User: A tryptophan sits on a helix of my target, a NUMOD4 domain-containing protein from Dictyobacter, and I have a nanobody designed against that face.

Target: MMERLAEVRTINEAVWANVNGRNNGVYARMADGAIHRINRARRVRGVLQVHSLHTGSWVSPVEVYQA

Starting nanobody: EVQLVESGGGLVQAGDSLRLSCTASGRSDLRNVMAWFRQAPGKEREFVSVILRSRGNTDYADSVRGRFSISADSAKNTVYLQMNSLKPEDTAVYYCAVLDFSVGDFDDPLSNATHWGQGTQVTVSS

Structure prediction before any mutation:
């Protein structure tokens, strides 16, 4: 079941739960439709960014969810 | 704002059990990640245990794994640390804390701590 996540605190809690208990992974959908697994979220000057495990960089998603 | 009050500390003998309580008040969205730390005289404050209250996930420092258990009572805004098989090296002031995984590093729970209780003394005699 997909759970949409919007707040940095909630995203990082979901990532921590994935690492510290067999919870589902946390994913980001990009504007081009690509799906990246992520391991962190932050906000820089009001803009949500997530750290992509696919690219190794901080990216700006259109959607974050836990599968 | 968040306020934390610990209780349950005391003087016990090696091998005894003791349960610490931490009652939290204030903003509920800031109290989802709660942890215990401890500080022995002359040493740095060190991580003991953490619970993610909304999901039930926990973690422990290696030195206490298998002996200590963290739990939460959703009805009472209270987190507990059950300490079994206590050893003299467990002697310390125990602190309740709130963690924010949006600050600091997951590998350093102390860096995630944003609010602290006053501490409760645990003394384990041999």
């Amino acid at each position: 079941m997909m759970e949409r996540l919007a707040e940095v605190r909630t995203i990082n809690e979901a990532v921590w739960a994935n690492v510290n208990g067999r919870n589902n992974g946390v994913y980001a959908r990009m504007a081009d439709g690509a799906i990246h697994r992520i391991n962190r979220a932050r906000r820089v000057r009001g803009v949500l960014q997530v750290h992509s495990l696919h690219t190794g960089s901080w990216v700006s998603p259109v959607e974050v969810y836990q599968a | 704002e968040v306020q934390l009050v610990e209780s349950g500390g005391g003087l016990v003998q090696a091998g005894d059990s003791l349960r610490l309580s931490c009652t939290a008040s204030g903003r509920s969205d800031l109290r989802n990640v709660m942890a215990w730390f401890r500080q022995a005289p002359g040493k740095e404050r060190e991580f003991v245990s953490v619970i993610l209250r909304s999901r039930g996930n926990t973690d422990y420092a290696d030195s206490v794994r298998g002996r200590f258990s963290i739990s939460a009572d959703s009805a009472k805004n209270t987190v507990y640390l059950q300490m079994n098989s206590l050893k003299p090296e467990d002697t310390a002031v125990y602190y309740c804390a709130v963690l924010d995984f949006s600050v600091g590093d997951f590998d350093d729970p102390l860096s995630n701590a944003t609010h602290w209780g006053q501490g409760t003394q645990v003394t384990v005699s041999s």

How do they meet?

Model: The structures here are computed, and every change in binding is a model's judgment of the interface rather than a measurement. Residues are numbered sequentially along each chain, not by an antibody scheme.

That tryptophan is the target's Trp16, on a helix that also presents Arg9, Asn12, Glu13 and Ala17. The nanobody's CDR1 meets Glu13, its CDR2 lies against Trp16 and Ala17, and its CDR3 runs along the helix and reaches the target's Arg40 on a strand. The starting design is the first baseline, and any mutant that ranks higher takes over that role.

User: What happens with N32K and V33K together in CDR1?

Model: Predicted affinity is far lower. The binder's Asn32 hydrogen-bonds to the target's Glu13, and both it and Val33 pack against that glutamate. Lysines might seem natural partners for an acid, but the model cannot place this mutant reliably. Two long, charged side chains may crowd a spot that suits short ones.

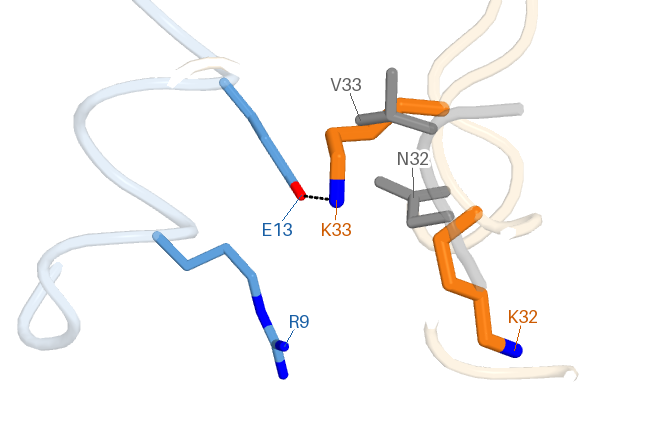
N32K and V33K near the target's Arg9 and Glu13, with old side chains gray, new ones orange and target residues blue. In every panel, a dashed line is a polar contact in that particular model; the text counts only contacts that most of the models share.

User: And D100Q in CDR3?

Model: The modelled interaction gets much weaker. The binder's Asp100 rests against the target's Arg9 and forms a salt bridge with it. Glutamine is longer and neutral, and the mutant has no dependable pose, which suggests that the negative charge helps position the loop.

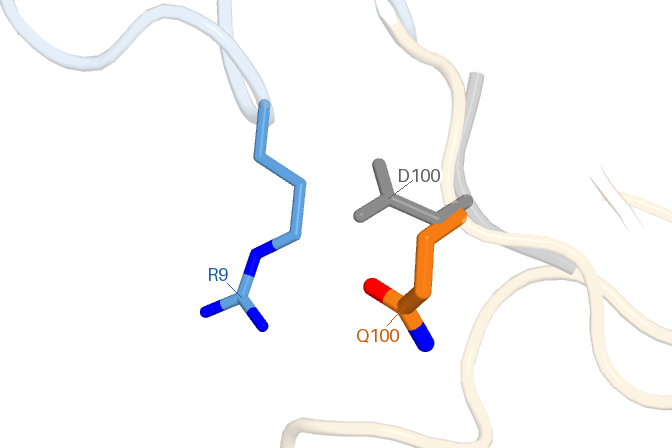
D100Q beside the target's Arg9.

User: What about V103Y, further along that loop?

Model: It ranks lower. The binder's Val103 only grazes the target's Arg40, and tyrosine finds no lasting contact. The backbone hydrogen bond from the binder's Phe101 to Arg40 also disappears, so the bulky ring may disturb the loop while adding nothing.

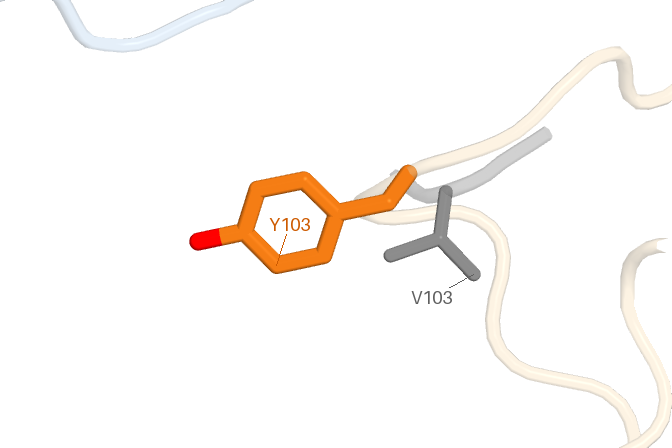
V103Y, with no target residue close enough to draw.

User: How does F101P fare?

Model: It is computed to be very unfavorable. In CDR3, Phe101 packs against the target's Asn12, Glu13 and Trp16, besides bonding to Arg40 through its backbone. Proline removes the aromatic ring, restricts the backbone and has no amide hydrogen to donate. Any of these could explain why no reliable pose emerges.

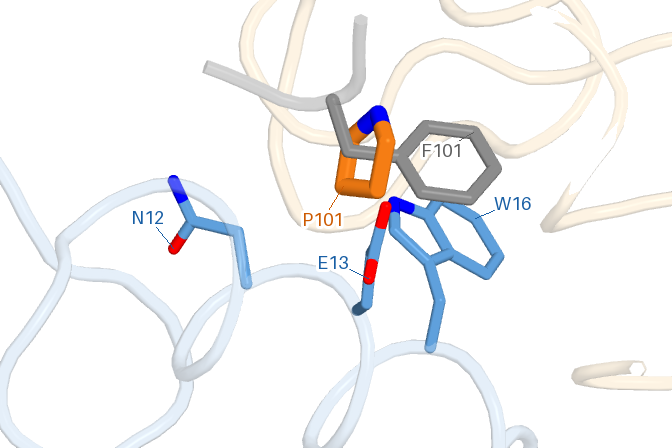
F101P among the target's Asn12, Glu13 and Trp16.

User: What does F106L do in CDR3?

Model: It is predicted to strengthen binding, and this mutant becomes the baseline. The binder's Phe106 lies against the target's Asn12, Val15, Trp16 and Arg40. Leucine gives up the Trp16 contact and keeps the others. A smaller, more flexible hydrophobic side chain may sit more comfortably between helix and strand.

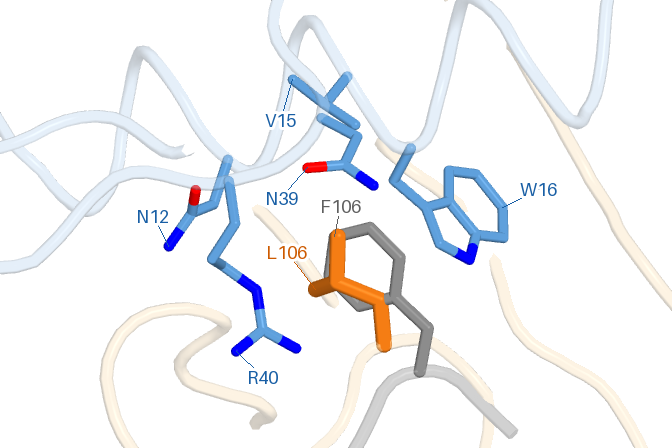
F106L with the target's Asn12, Val15, Trp16, Asn39 and Arg40.

User: Suppose we add L30S in CDR1 and D108N in CDR3?

Model: Predicted affinity is lower. Binder position 30 just brushes the target's Arg9 as either leucine or serine, and position 108 makes no stable contact either way. The losses are elsewhere: the baseline's salt bridge from binder Asp29 to Arg9 goes, as does Leu106's packing on the target's Val15. The effect looks indirect and cannot be assigned to one replacement.

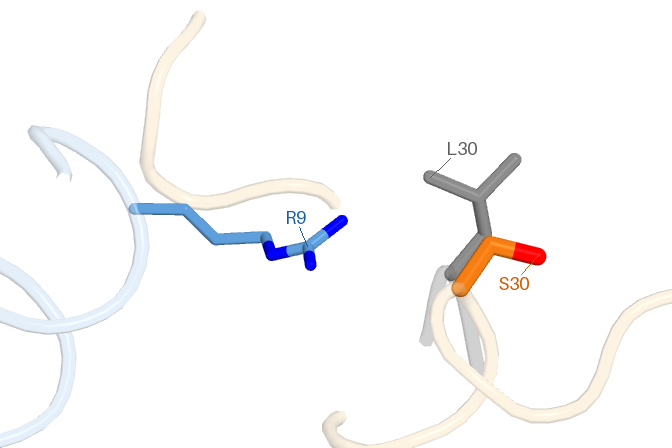
L30S near the target's Arg9.

User: How about V33I with L106Y?

Model: That pair ranks far lower. It enlarges the binder's Val33, against the target's Glu13, and Leu106, against Asn12, Val15 and Arg40. The model finds no convincing arrangement for the complex. Crowding is plausible at either position, and tyrosine also brings a polar hydroxyl toward a partly hydrophobic patch.

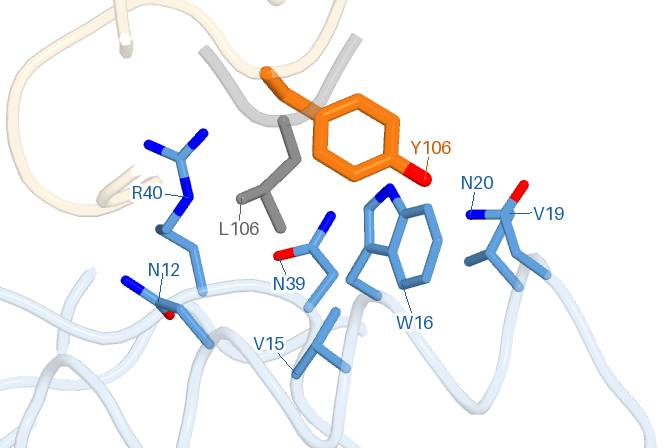
L106Y laid onto the earlier design's pose, with the target's Asn12, Val15, Trp16, Asn20 and Arg40 among the residues drawn.

User: What is the result for F101L?

Model: The modelled interaction gets much weaker. Like Phe101 in this baseline, leucine packs on the target's Asn12, Glu13 and Trp16 and makes a backbone hydrogen bond to Asn12. Around it, the binder's Asp100 takes over the Arg9 salt bridge from Asp29, Asn57 loses its bond to the target's Asn20 backbone, and Leu106 leaves Val15. The broad, flat ring probably seats the interface in a way leucine cannot.

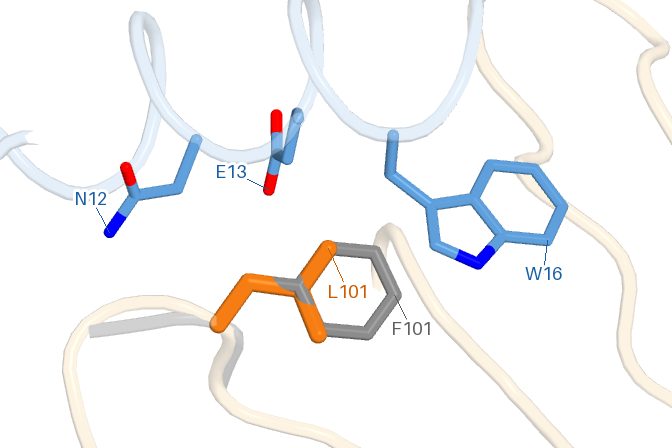
F101L against the target's Asn12, Glu13 and Trp16.

User: And V33N on its own?

Model: It is computed to be strongly unfavorable. Asparagine keeps valine's packing on the target's Glu13 and adds a hydrogen bond, but the nanobody shifts. Its Asn32 loses the bond to Glu13, and its Asp29 lets go of the target's Arg9. New contacts from binder Arg31, Phe47 and Ser54, to Arg9, Trp16 and Thr10 respectively, do not appear to compensate. An added hydrogen bond can come at the expense of the overall fit.

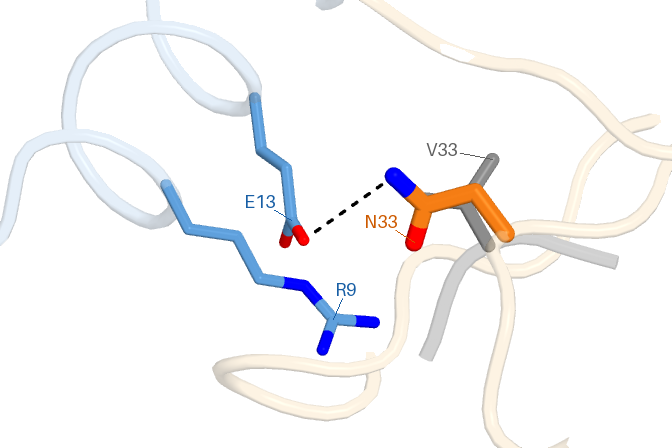
V33N with the target's Arg9 and Glu13.

User: What comes of L52I and N57Y in CDR2?

Model: Predicted affinity is much lower. The binder's Leu52 packs on the target's Glu13 and Trp16, while isoleucine reaches only Trp16. The binder's Asn57 hydrogen-bonds to the target's Asn23 and the backbone of Ala17 and Asn20. Tyrosine still lies against Trp16 and Ala17 but makes none of those bonds.

The binder's Asp107 gains a salt bridge to Arg40, while Asp29, Gly104 and Leu106 each lose contact. Either replacement could drive the decline.

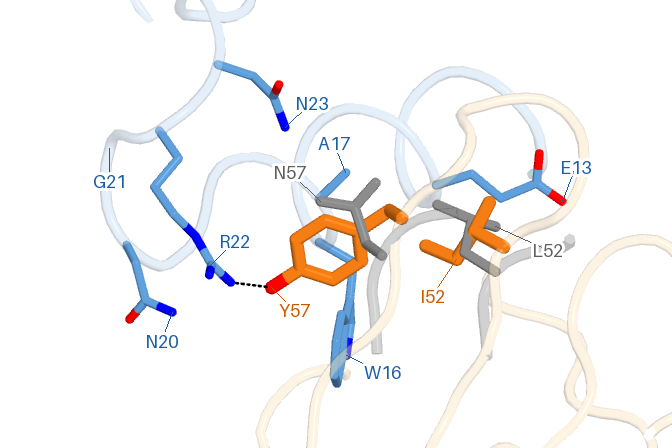
L52I and N57Y near the target's Glu13, Trp16, Ala17, Asn20 and Asn23.

User: What if V33I is paired with N57E?

Model: This is predicted to weaken binding greatly, and no trustworthy pose remains. Isoleucine adds bulk beside the target's Glu13. Glutamate cannot donate hydrogen bonds as the binder's Asn57 amide can, so it may be a poor match for the backbone around the target's Ala17 and Asn20. The two effects cannot be separated.

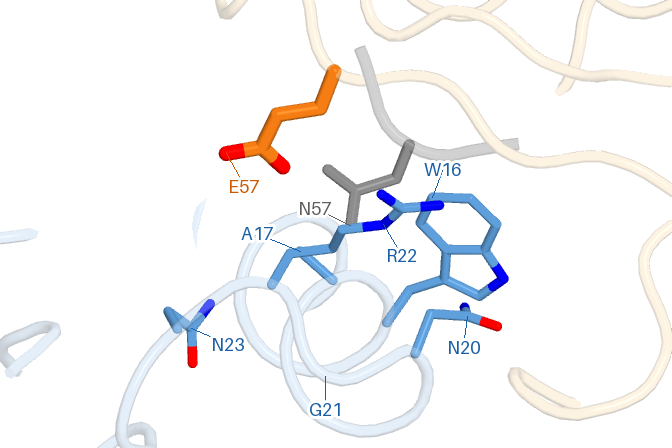
N57E near the target's Trp16, Ala17, Asn20 and Asn23.

User: And D59R in CDR2 with G104A in CDR3?

Model: The mutant ranks far lower. The binder's Asp59 lies against the target's Trp16, and Gly104 bonds through its backbone to Arg40. Arginine reverses a charge and adds length, while alanine restricts backbone shapes open to glycine. Either might explain why the model cannot settle on a complex.

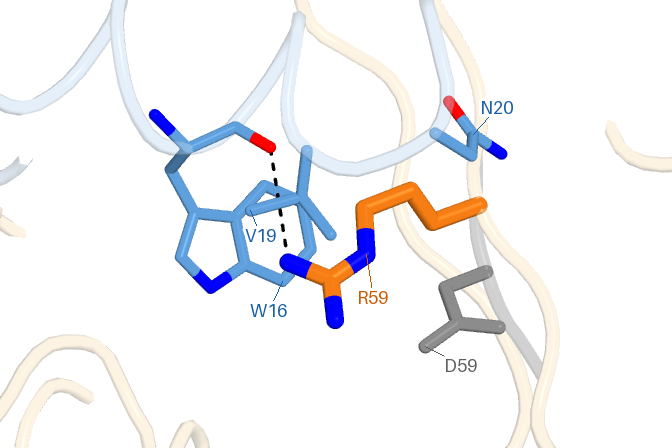
D59R near the target's Trp16, Val19 and Asn20.

User: What do S102A and P109Y do in CDR3?

Model: The modelled interaction gets stronger, and both replacements join F106L in the baseline. At binder position 102, alanine keeps serine's packing on the target's Val8 and Arg9, so the hydroxyl seems dispensable. Pro109 has no persistent target contact, whereas tyrosine packs against Trp16 and hydrogen-bonds to it, as the binder's Asp59 draws back from that ring. The tyrosine is an appealing explanation, but neither replacement appears alone.

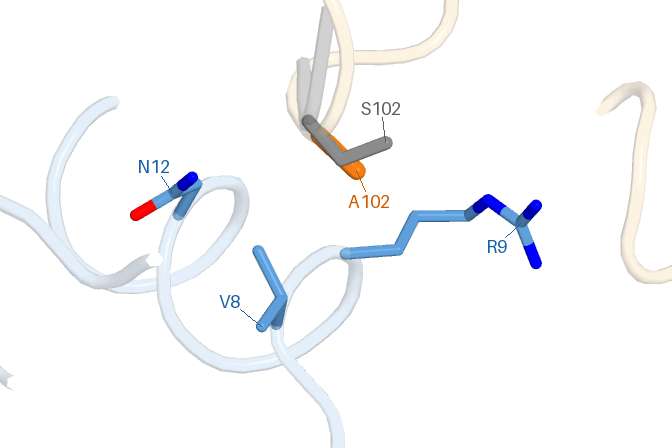
S102A beside the target's Val8, Arg9 and Asn12.

User: How does N32F compare with that baseline?

Model: Predicted affinity is lower. The binder's Asn32 both packs on and hydrogen-bonds to the target's Glu13, and phenylalanine hardly reaches it. A nonpolar ring has no donor to offer the carboxylate, which probably accounts for the loss.

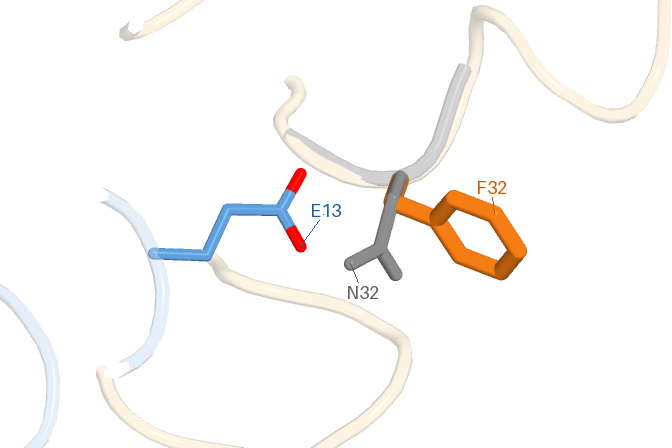
N32F beside the target's Glu13.

User: What about L52I alone?

Model: It is computed to be highly unfavorable. Isoleucine here packs on the target's Glu13 and Trp16, just as leucine does. However, the binder's Asn57 loses its bonds to the backbone of Ala17 and Asn20, and Asn32 stops packing on Glu13, though Asp59 returns to Trp16. Branching closer to the backbone may nudge CDR2 out of place. This replacement could therefore explain much of the earlier decline with N57Y.

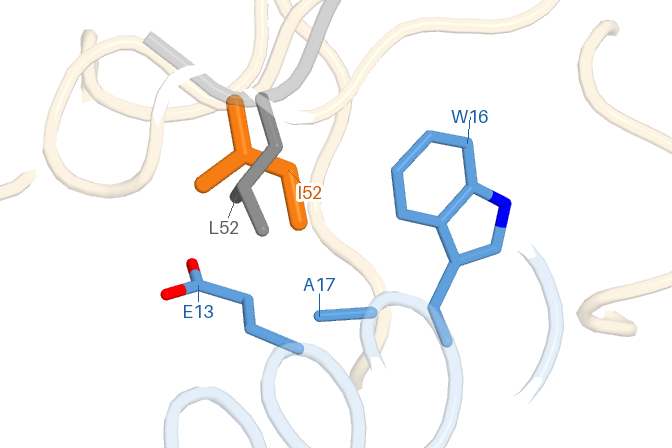
L52I with the target's Glu13, Trp16 and Ala17.

User: And D59E together with D105A?

Model: The pair is predicted to weaken binding. The binder's Asp59 now only skims the target's Trp16 and Asn20, and the longer glutamate packs on Trp16. In CDR3, position 105 is marginally in contact with the target's Arg40 before and after, but alanine removes a negative charge near it. The binder's Asn57 also stops packing on Asn20, and Leu106 on Asn12. Which replacement is responsible is unclear.

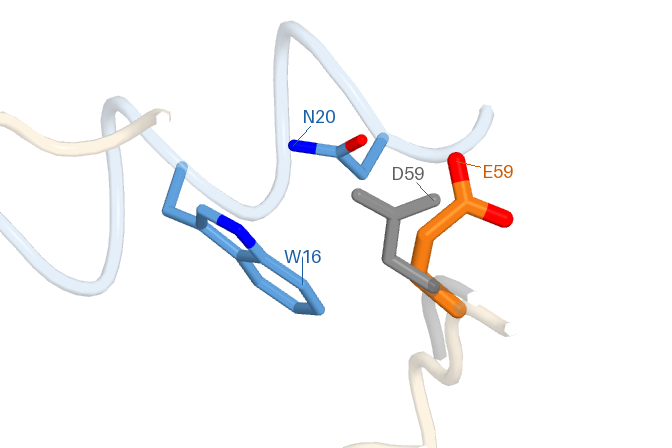
D59E near the target's Trp16 and Asn20.

User: What happens with F101L plus Y109L?

Model: It ranks much lower. Leu101 keeps phenylalanine's contacts with the target's Asn12, Glu13 and Trp16, but Leu109 loses tyrosine's hydrogen bond and scarcely meets Trp16. The binder's Asp59 regains that ring, while Asn32 loses packing on Glu13 and Asn57 loses its bonds to the target's backbone. F101L alone is already very unfavorable in the predictions, so this does not isolate the value of Tyr109.

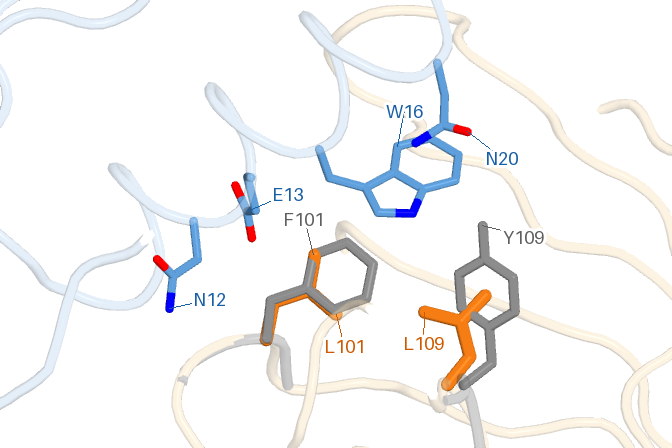
F101L and Y109L with the target's Asn12, Glu13, Trp16 and Asn20.

User: Which design comes out best overall?

Model: The one carrying S102A, F106L and P109Y, all in CDR3. Its predicted affinity is far higher than the starting design's, though the modelled interface is only moderately confident.

Final nanobody: EVQLVESGGGLVQAGDSLRLSCTASGRSDLRNVMAWFRQAPGKEREFVSVILRSRGNTDYADSVRGRFSISADSAKNTVYLQMNSLKPEDTAVYYCAVLDFAVGDLDDYLSNATHWGQGTQVTVSS

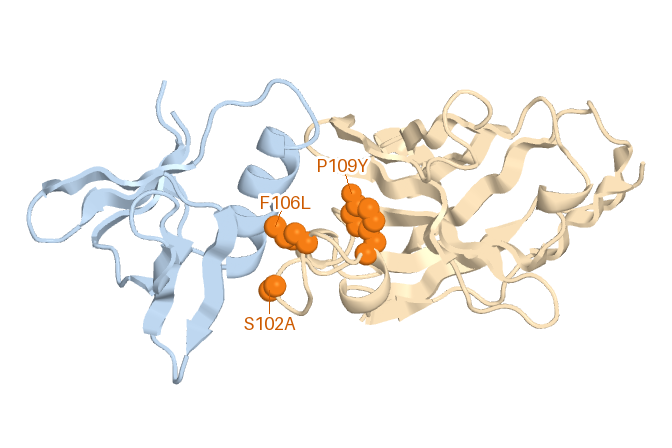
The whole final complex, with the target pale blue, the binder pale orange and side chains that differ from the start as orange spheres.

User: So what does this target want from a binder?

Model: The predictions favor a close fit around the target's Trp16 and Glu13. On the binder, that means an aromatic Phe101, leucine rather than isoleucine at 52, a compact nonpolar Val33 and a small hydrogen-bond donor, Asn32. Leucine is preferred to phenylalanine at 106, against the target's Asn12, Val15 and Arg40. Tyr109 beside Trp16 and Ala102 beside Val8 are favored as a pair.

Around that core, the best design keeps an acidic Asp100 for the target's Arg9, Asn57 for the end of the helix and the following loop, and Gly104 for Arg40, though the last two change only alongside other replacements. Its Arg55 pairs with the target's Glu3 and Gln66, but no mutant tests that position.

The predictions argue against proline or leucine at 101, paired lysines at 32 and 33, large rings at 32 or 103, and neutralizing Asp100. They also advise caution with conservative-looking replacements, which can keep their own contacts while costing hydrogen bonds elsewhere in the interface.